# Minibinder substitutions at the interface with a Christensenella methyltransferase domain protein

The target is a methyltransferase domain protein from Christensenella.

Target sequence: MKTPDEVLQNCKRPEGEIGEQTIRRMNESHAELTTWGFSHFDVEDSAAVLDIGCGGGKALKQLSQRTRKGKLFGIDYSETSVRVAKQENEADVASGKMEVVHGSVSDLPFRDGMFDLVTTVESYYFWPDLAHDFREVRRVMKPGGIFAIVAEMYNHDSQSEEDKYIVKTLKMHNNTPEELKTMLKEAGFMEVTVDTRKEKGWLCAIATK

Starting binder sequence: GLTEELFRLLKEFTEISKGKEGAFELLELWEQLDDVIKKLKEEARKTGKDTPEFRKFIKEAEDTIDNSLIDHFAKYV

Predicted starting complex, target first:
């Protein structure tokens, strides 16, 4: 039986067999959030797409269905996540439509101006340096491209003590919608909007390059 | 008995784990579940009832606890 702290840390960075079990359960738990978040943008059928912090590849699968002629990339800091994401998307990986790589948002292994769409779901809280990392995301985006941040928690006046405990335990960034919007604008994004579902604690930020 | 206490705690734990709040209640219940499971294992050892059926029962309870925690915390990660 795992301690609550061991479970929390494995949710942040999955490792080993327990990490694979955790990733698969998280794929199911995040499905509604991901569907809601991805309703905030349209994407061309032939788009080049990057999902940062792709986890077990559930978001990549949804994006692939919306981009039948597109090319998709996933990147995750966890090697276990990369392996699961490839398994989850086996056909697209085998055909060359999708690539999943192990790496960091702080040094994306992609050329300037590659992507029409960059997404991140339940990941930005763990990025090492948001100011730098948002600029790195902007670097790999095409002019007019869209960056979408989808999160199941954000800072607000009524944030629960339980949320604060999780933020502290996992050393998460804990931004208000306004702080996040400001940080995205400072990184050089334009037309930044932030939508929330306060009753669920959900946030979706949309930023245009 | 201990088995009845285990089922009561499991029911409460799983119900709370489905909600968006209650992390502190889950932590407290986890400690109680850990204690009851340890006592059940010790009792089974002392009374010669550490059977394959007992071990399967305990594993299922422990897996339920682990999965409930994963489901609850996945809402933050």

All structures and binding effects described here are computed predictions, not measurements.

## The target's N-terminus and the surface around Tyr165

The first design carries Asp34Trp, in binder helix 2, and is predicted to bind less tightly than the starting sequence, which remains the incumbent. Both side chains rest against target Met1, so the large indole finds no new partner. Contacts elsewhere come and go, including a lost hydrogen bond from binder Asn67 to target Gln21, but none clearly explains the decline.

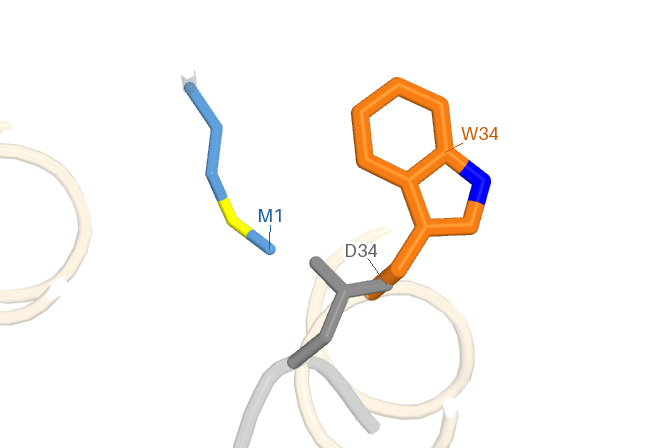
Asp34Trp beside target Met1, with the old side chain in gray, the new one in orange and the target in blue. These views use one predicted model apiece and draw its polar contacts as dashes; a bond that most other predictions lack is treated as absent in the text.

In the Leu69Gln design, altered in helix 3, predicted recognition of the target is better, and the substitution is carried forward. Glutamine keeps the leucine's packing against target Pro4 and Val7 and adds a hydrogen bond to the backbone of target Lys2. A longer, more flexible side chain may suit this spot, although the comparison cannot separate shape from hydrogen bonding.

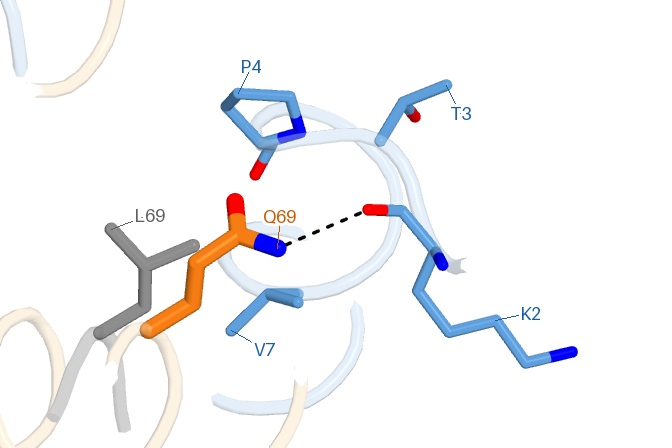
Leu69Gln with target Lys2, Thr3, Pro4 and Val7.

For Phe24Tyr, in helix 2, the model expects binding to fall sharply, and the incumbent stands. Phenylalanine lies across target Glu161, Glu162 and Tyr165, whereas tyrosine retains only Tyr165. The added hydroxyl may be hard to accommodate in the original ring position, displacing the ring from the glutamates.

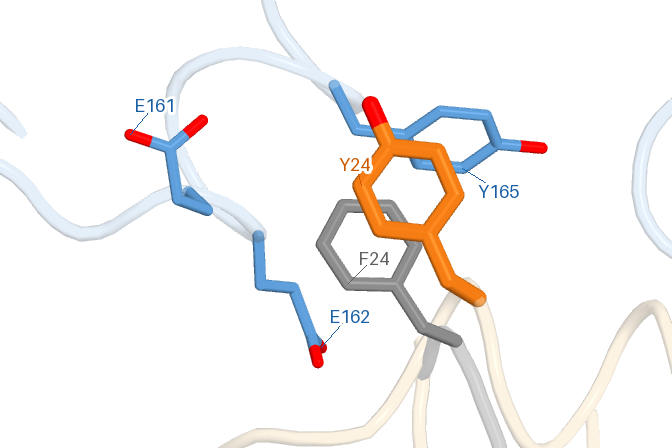
Phe24Tyr with target Glu161, Glu162 and Tyr165.

## Binder helix 3 and the target's N-terminal helices

Next to the incumbent, the Ala74Thr design is predicted to bind far better, and it becomes the new incumbent. This helix 3 position sits against target Arg25 and Met26 before and after, though its backbone hydrogen bond to target Ser29 is absent from the new model. Binder Val77 gains contact with target Tyr125, and binder Lys75 comes close to the likewise positive target Arg25. Threonine may fill the site more fully than alanine, but the contacts do not explain so large a gain.

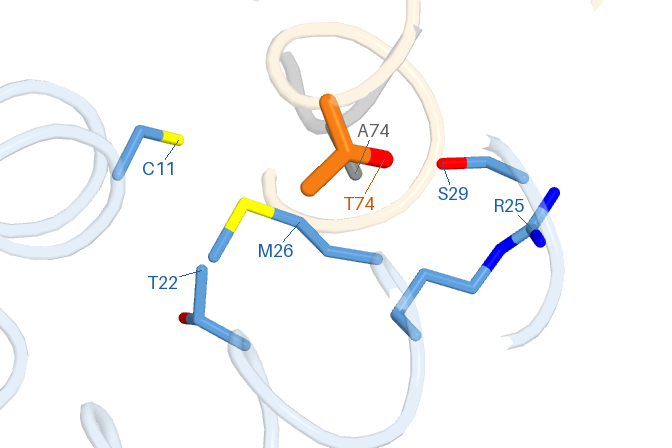
Ala74Thr among target Cys11, Thr22, Arg25, Met26 and Ser29.

The Phe73Ser design, also in helix 3, is expected to bind much less tightly than the incumbent and is set aside. The phenyl ring occupies a hydrophobic patch formed by target Pro4, Val7, Leu8 and Ile166. Serine only grazes target Val7, Leu8 and Cys11, and the binder shifts position. A small polar side chain probably cannot replace a ring that bridges separate target helices.

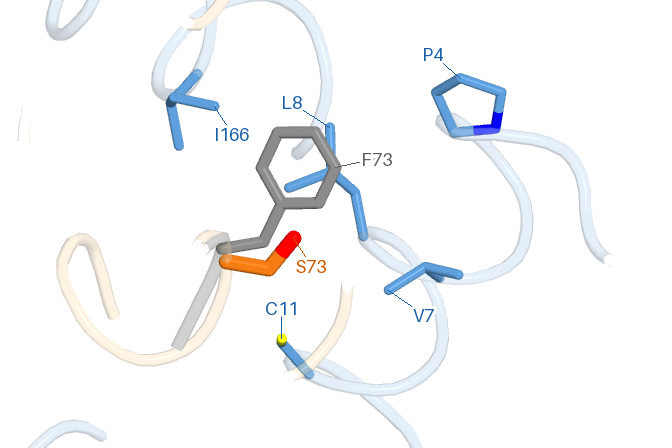
Phe73Ser with target Pro4, Val7, Leu8, Cys11 and Ile166.

In the design combining Asp34Asn in helix 2 with Gln69Glu in helix 3, predicted recognition is far poorer, and neither substitution is kept. In the incumbent, Asp34 touches target Met1, while Gln69 meets target Pro4, Val7 and the Lys2 backbone. The variant cannot be placed reliably, so its contacts are unknown. Glutamate would bring a charge against a nonpolar surface, a plausible cost, but the effect of Asp34Asn cannot be separated from it.

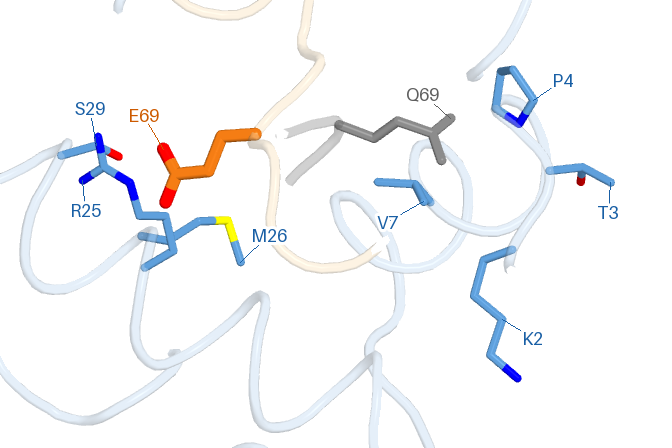
Gln69Glu, with the variant laid onto the earlier design's pose, near target Lys2, Thr3, Pro4 and Val7.

## The flanks of the interface

For Ala23Leu in helix 2 together with Lys75Gln in helix 3, the model expects binding to rise, and both join the incumbent. Alanine reaches only target Glu162, whereas leucine extends to target Tyr165 and Ile166 as well. Glutamine removes the positive charge near target Arg25 and just brushes target Glu152. Binder Lys20 also gains a salt bridge with target Asp163. Added hydrophobic burial and relief of repulsion could each contribute, and neither substitution is tested alone.

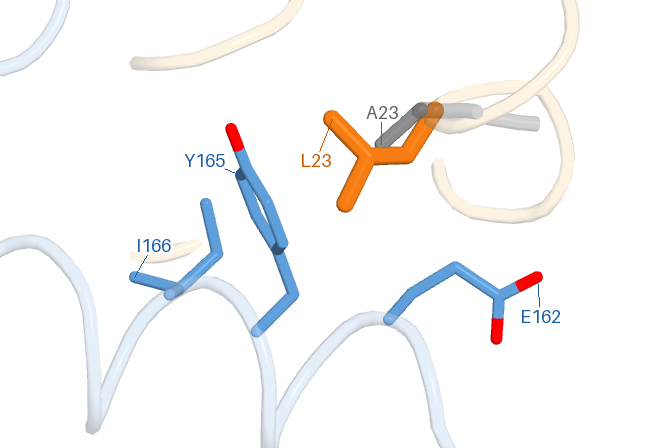
Ala23Leu with target Glu162, Tyr165 and Ile166.

Compared with the incumbent, the Trp30Val design binds far worse in the prediction and is dropped. From helix 2, the tryptophan covers target Met1 through Pro4 and forms a hydrogen bond to the Lys2 backbone. With valine, no dependable arrangement of the complex emerges. Its short side chain presumably lacks the broad face needed to support the target's N-terminus, and it offers no hydrogen bond donor.

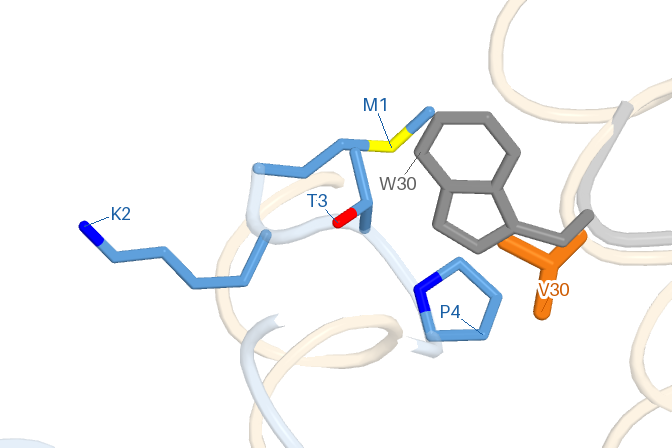
Trp30Val, with the variant laid onto the earlier design's pose, beside target Met1, Lys2, Thr3 and Pro4.

The design pairing Leu33Gln in helix 2 with Tyr76Gln in helix 3 is expected to bind far less tightly, so the incumbent is unchanged. Leu33 has only marginal contact with target Met1, while Tyr76 nestles against target Met153, Glu162 and Ile166. The variant's placement is too uncertain to assign contacts. Loss of aromatic packing is one likely cause, although replacing the leucine could also disturb the binder's own fold.

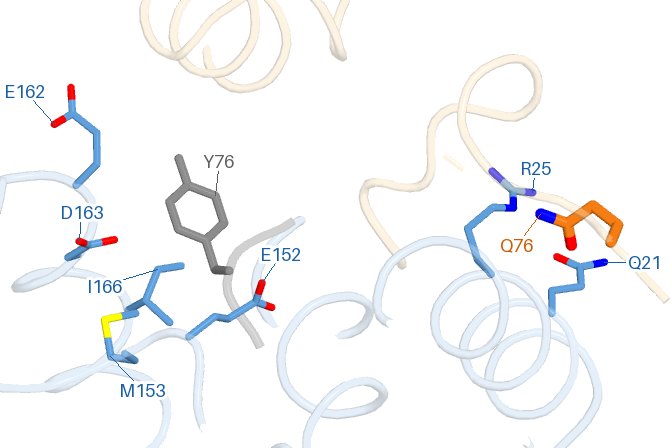
Tyr76Gln, with the variant laid onto the earlier design's pose, among target residues including Met153, Glu162, Asp163 and Ile166.

In the Leu26Met design, predicted recognition is intact but no better, and leucine stays. Neither side chain at this helix 2 position engages the target consistently, which probably explains the tolerance. Elsewhere, binder Asp66 gains contact with target Ile18 and binder Leu23 loses contact with target Ile166.

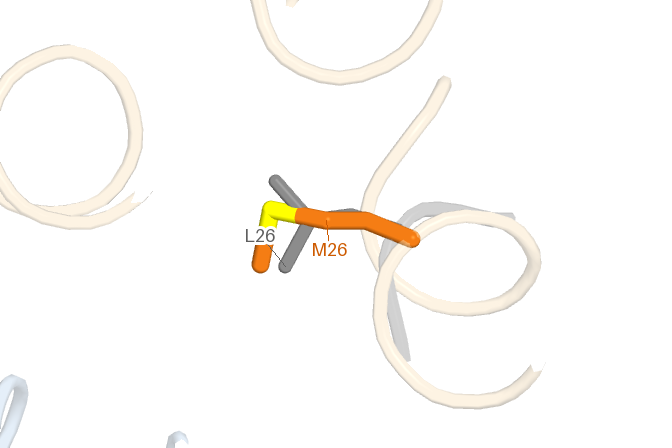
Leu26Met, with no target residue close enough to be drawn.

For Phe24Ile, the model expects a steep fall in binding, and phenylalanine is retained. Isoleucine makes no lasting contact with the target Glu161, Glu162 and Tyr165 surface that the ring covers. The salt bridge from binder Lys20 to target Asp163 also disappears. Hydrophobicity alone thus seems insufficient here, and the ring's reach and flatness probably matter.

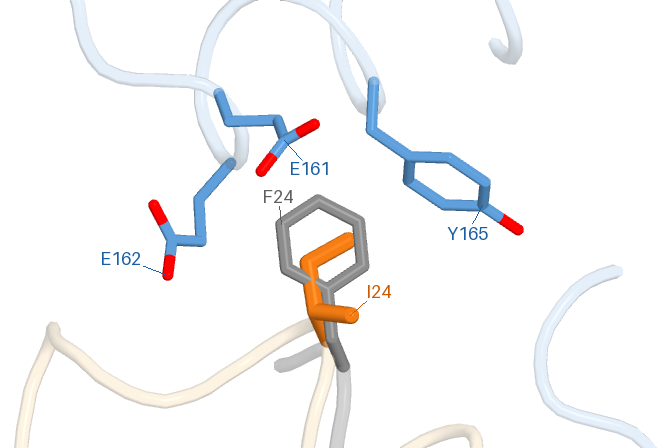
Phe24Ile with target Glu161, Glu162 and Tyr165.

## Polar and charged sites and the binder's C-terminus

Next to the incumbent, the Asp66Asn design is predicted to bind about equally well and is not adopted. Both residues at this helix 3 position lie against target Lys2 and hydrogen bond to its backbone, while asparagine trades contact with target Met1 for Ile18. The negative charge appears dispensable.

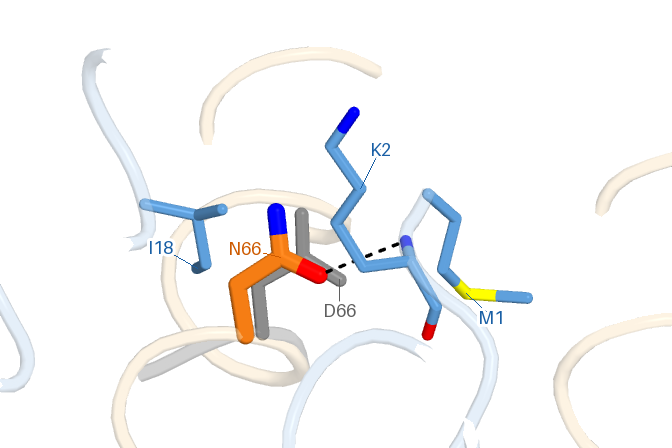
Asp66Asn with target Met1, Lys2 and Ile18.

The Phe24Lys design should, by the computation, bind far less tightly than the incumbent and is discarded. Although lysine might seem complementary to target Glu161 and Glu162, it settles on neither and gives up the ring's packing on target Tyr165. Binder Lys20 again loses its salt bridge. The glutamates apparently serve this position as a packing surface more than as charge partners.

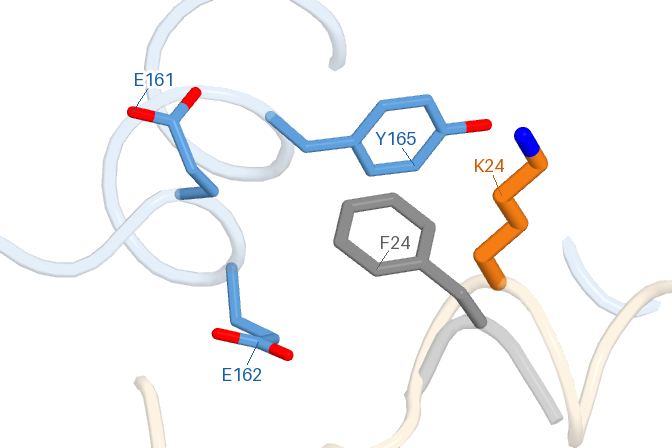
Phe24Lys with target Glu161, Glu162 and Tyr165.

In the Asp71Asn design, modelled recognition is essentially unchanged, and the incumbent keeps its helix 3 aspartate. The salt bridge with target Arg25 becomes a hydrogen bond to the same residue. A neutral polar partner seems adequate, perhaps because water offsets much of the benefit of an ion pair.

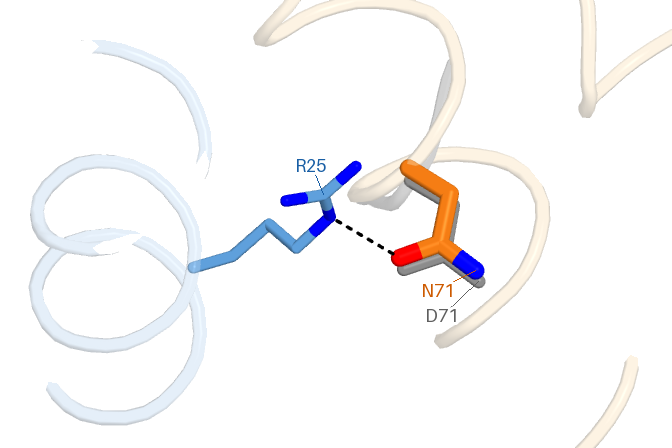
Asp71Asn beside target Arg25.

For Gln69Met, the model expects binding to hold, and glutamine is kept. Methionine forgoes the hydrogen bond to the target Lys2 backbone but lies along target Thr3, Pro4 and Val7. That bond is therefore not essential in these models. The shared feature may be a flexible, uncharged side chain that fits more easily than leucine.

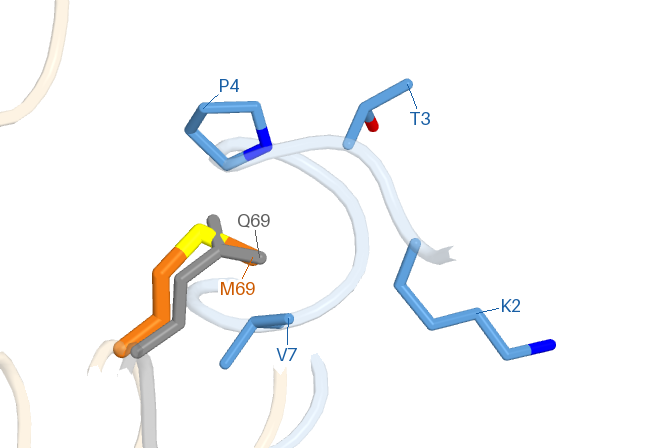
Gln69Met with target Lys2, Thr3, Pro4 and Val7.

Relative to the incumbent, the design with Glu62Asp in helix 3 and Val77Lys at the C-terminus is predicted to bind far worse and is rejected. Position 62 touches target Met1 either way. Val77 sits among target Cys11, Tyr125, Phe126, Leu170 and Met172, with its backbone hydrogen bonded to target His30 and Glu152. Lysine merely skims target Trp202, and the binder moves. Exclusion of a charge from the hydrophobic pocket is the likelier cause, though Glu62Asp may contribute.

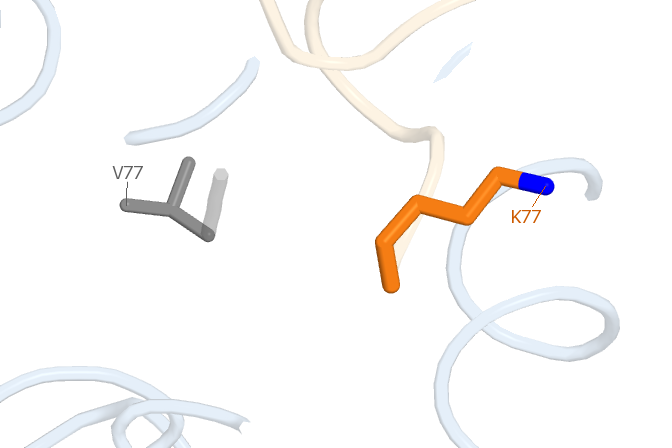
Val77Lys, with the old binder laid onto the new pose and no target residue close enough to be drawn.

## The whole interface

The best design of the series carries Ala23Leu, Leu69Gln, Ala74Thr and Lys75Gln. It is predicted to bind far better than the start, and its interface is modelled with confidence.

Final binder sequence: GLTEELFRLLKEFTEISKGKEGLFELLELWEQLDDVIKKLKEEARKTGKDTPEFRKFIKEAEDTIDNSQIDHFTQYV

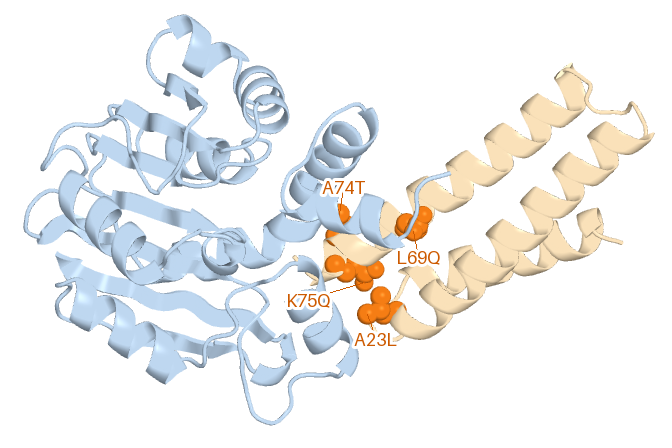
The final complex, with the target in pale blue, the binder in pale orange and side chains that differ from the start as orange spheres.

The predictions favor a binder anchored by aromatic side chains: Phe24 on the target helix bearing Tyr165, Trp30 along the target's N-terminus, and Phe73 between target Val7, Leu8 and Ile166. They also support binder Tyr76 near target Met153 and Val77 in the hydrophobic pocket, though only through paired substitutions.

Around these anchors, the models prefer threonine to alanine at binder position 74, and glutamine or methionine at 69. Leucine at 23 and neutral glutamine at 75 are favored as a pair. Positions 66 and 71 each accept aspartate or asparagine, and 26 accepts leucine or methionine.

The predictions argue against shrinking the aromatic anchors, replacing Phe24 even with tyrosine, or placing tryptophan at 34. Less directly, they disfavor charged side chains at binder positions 69 and 77, where the target presents largely nonpolar surfaces.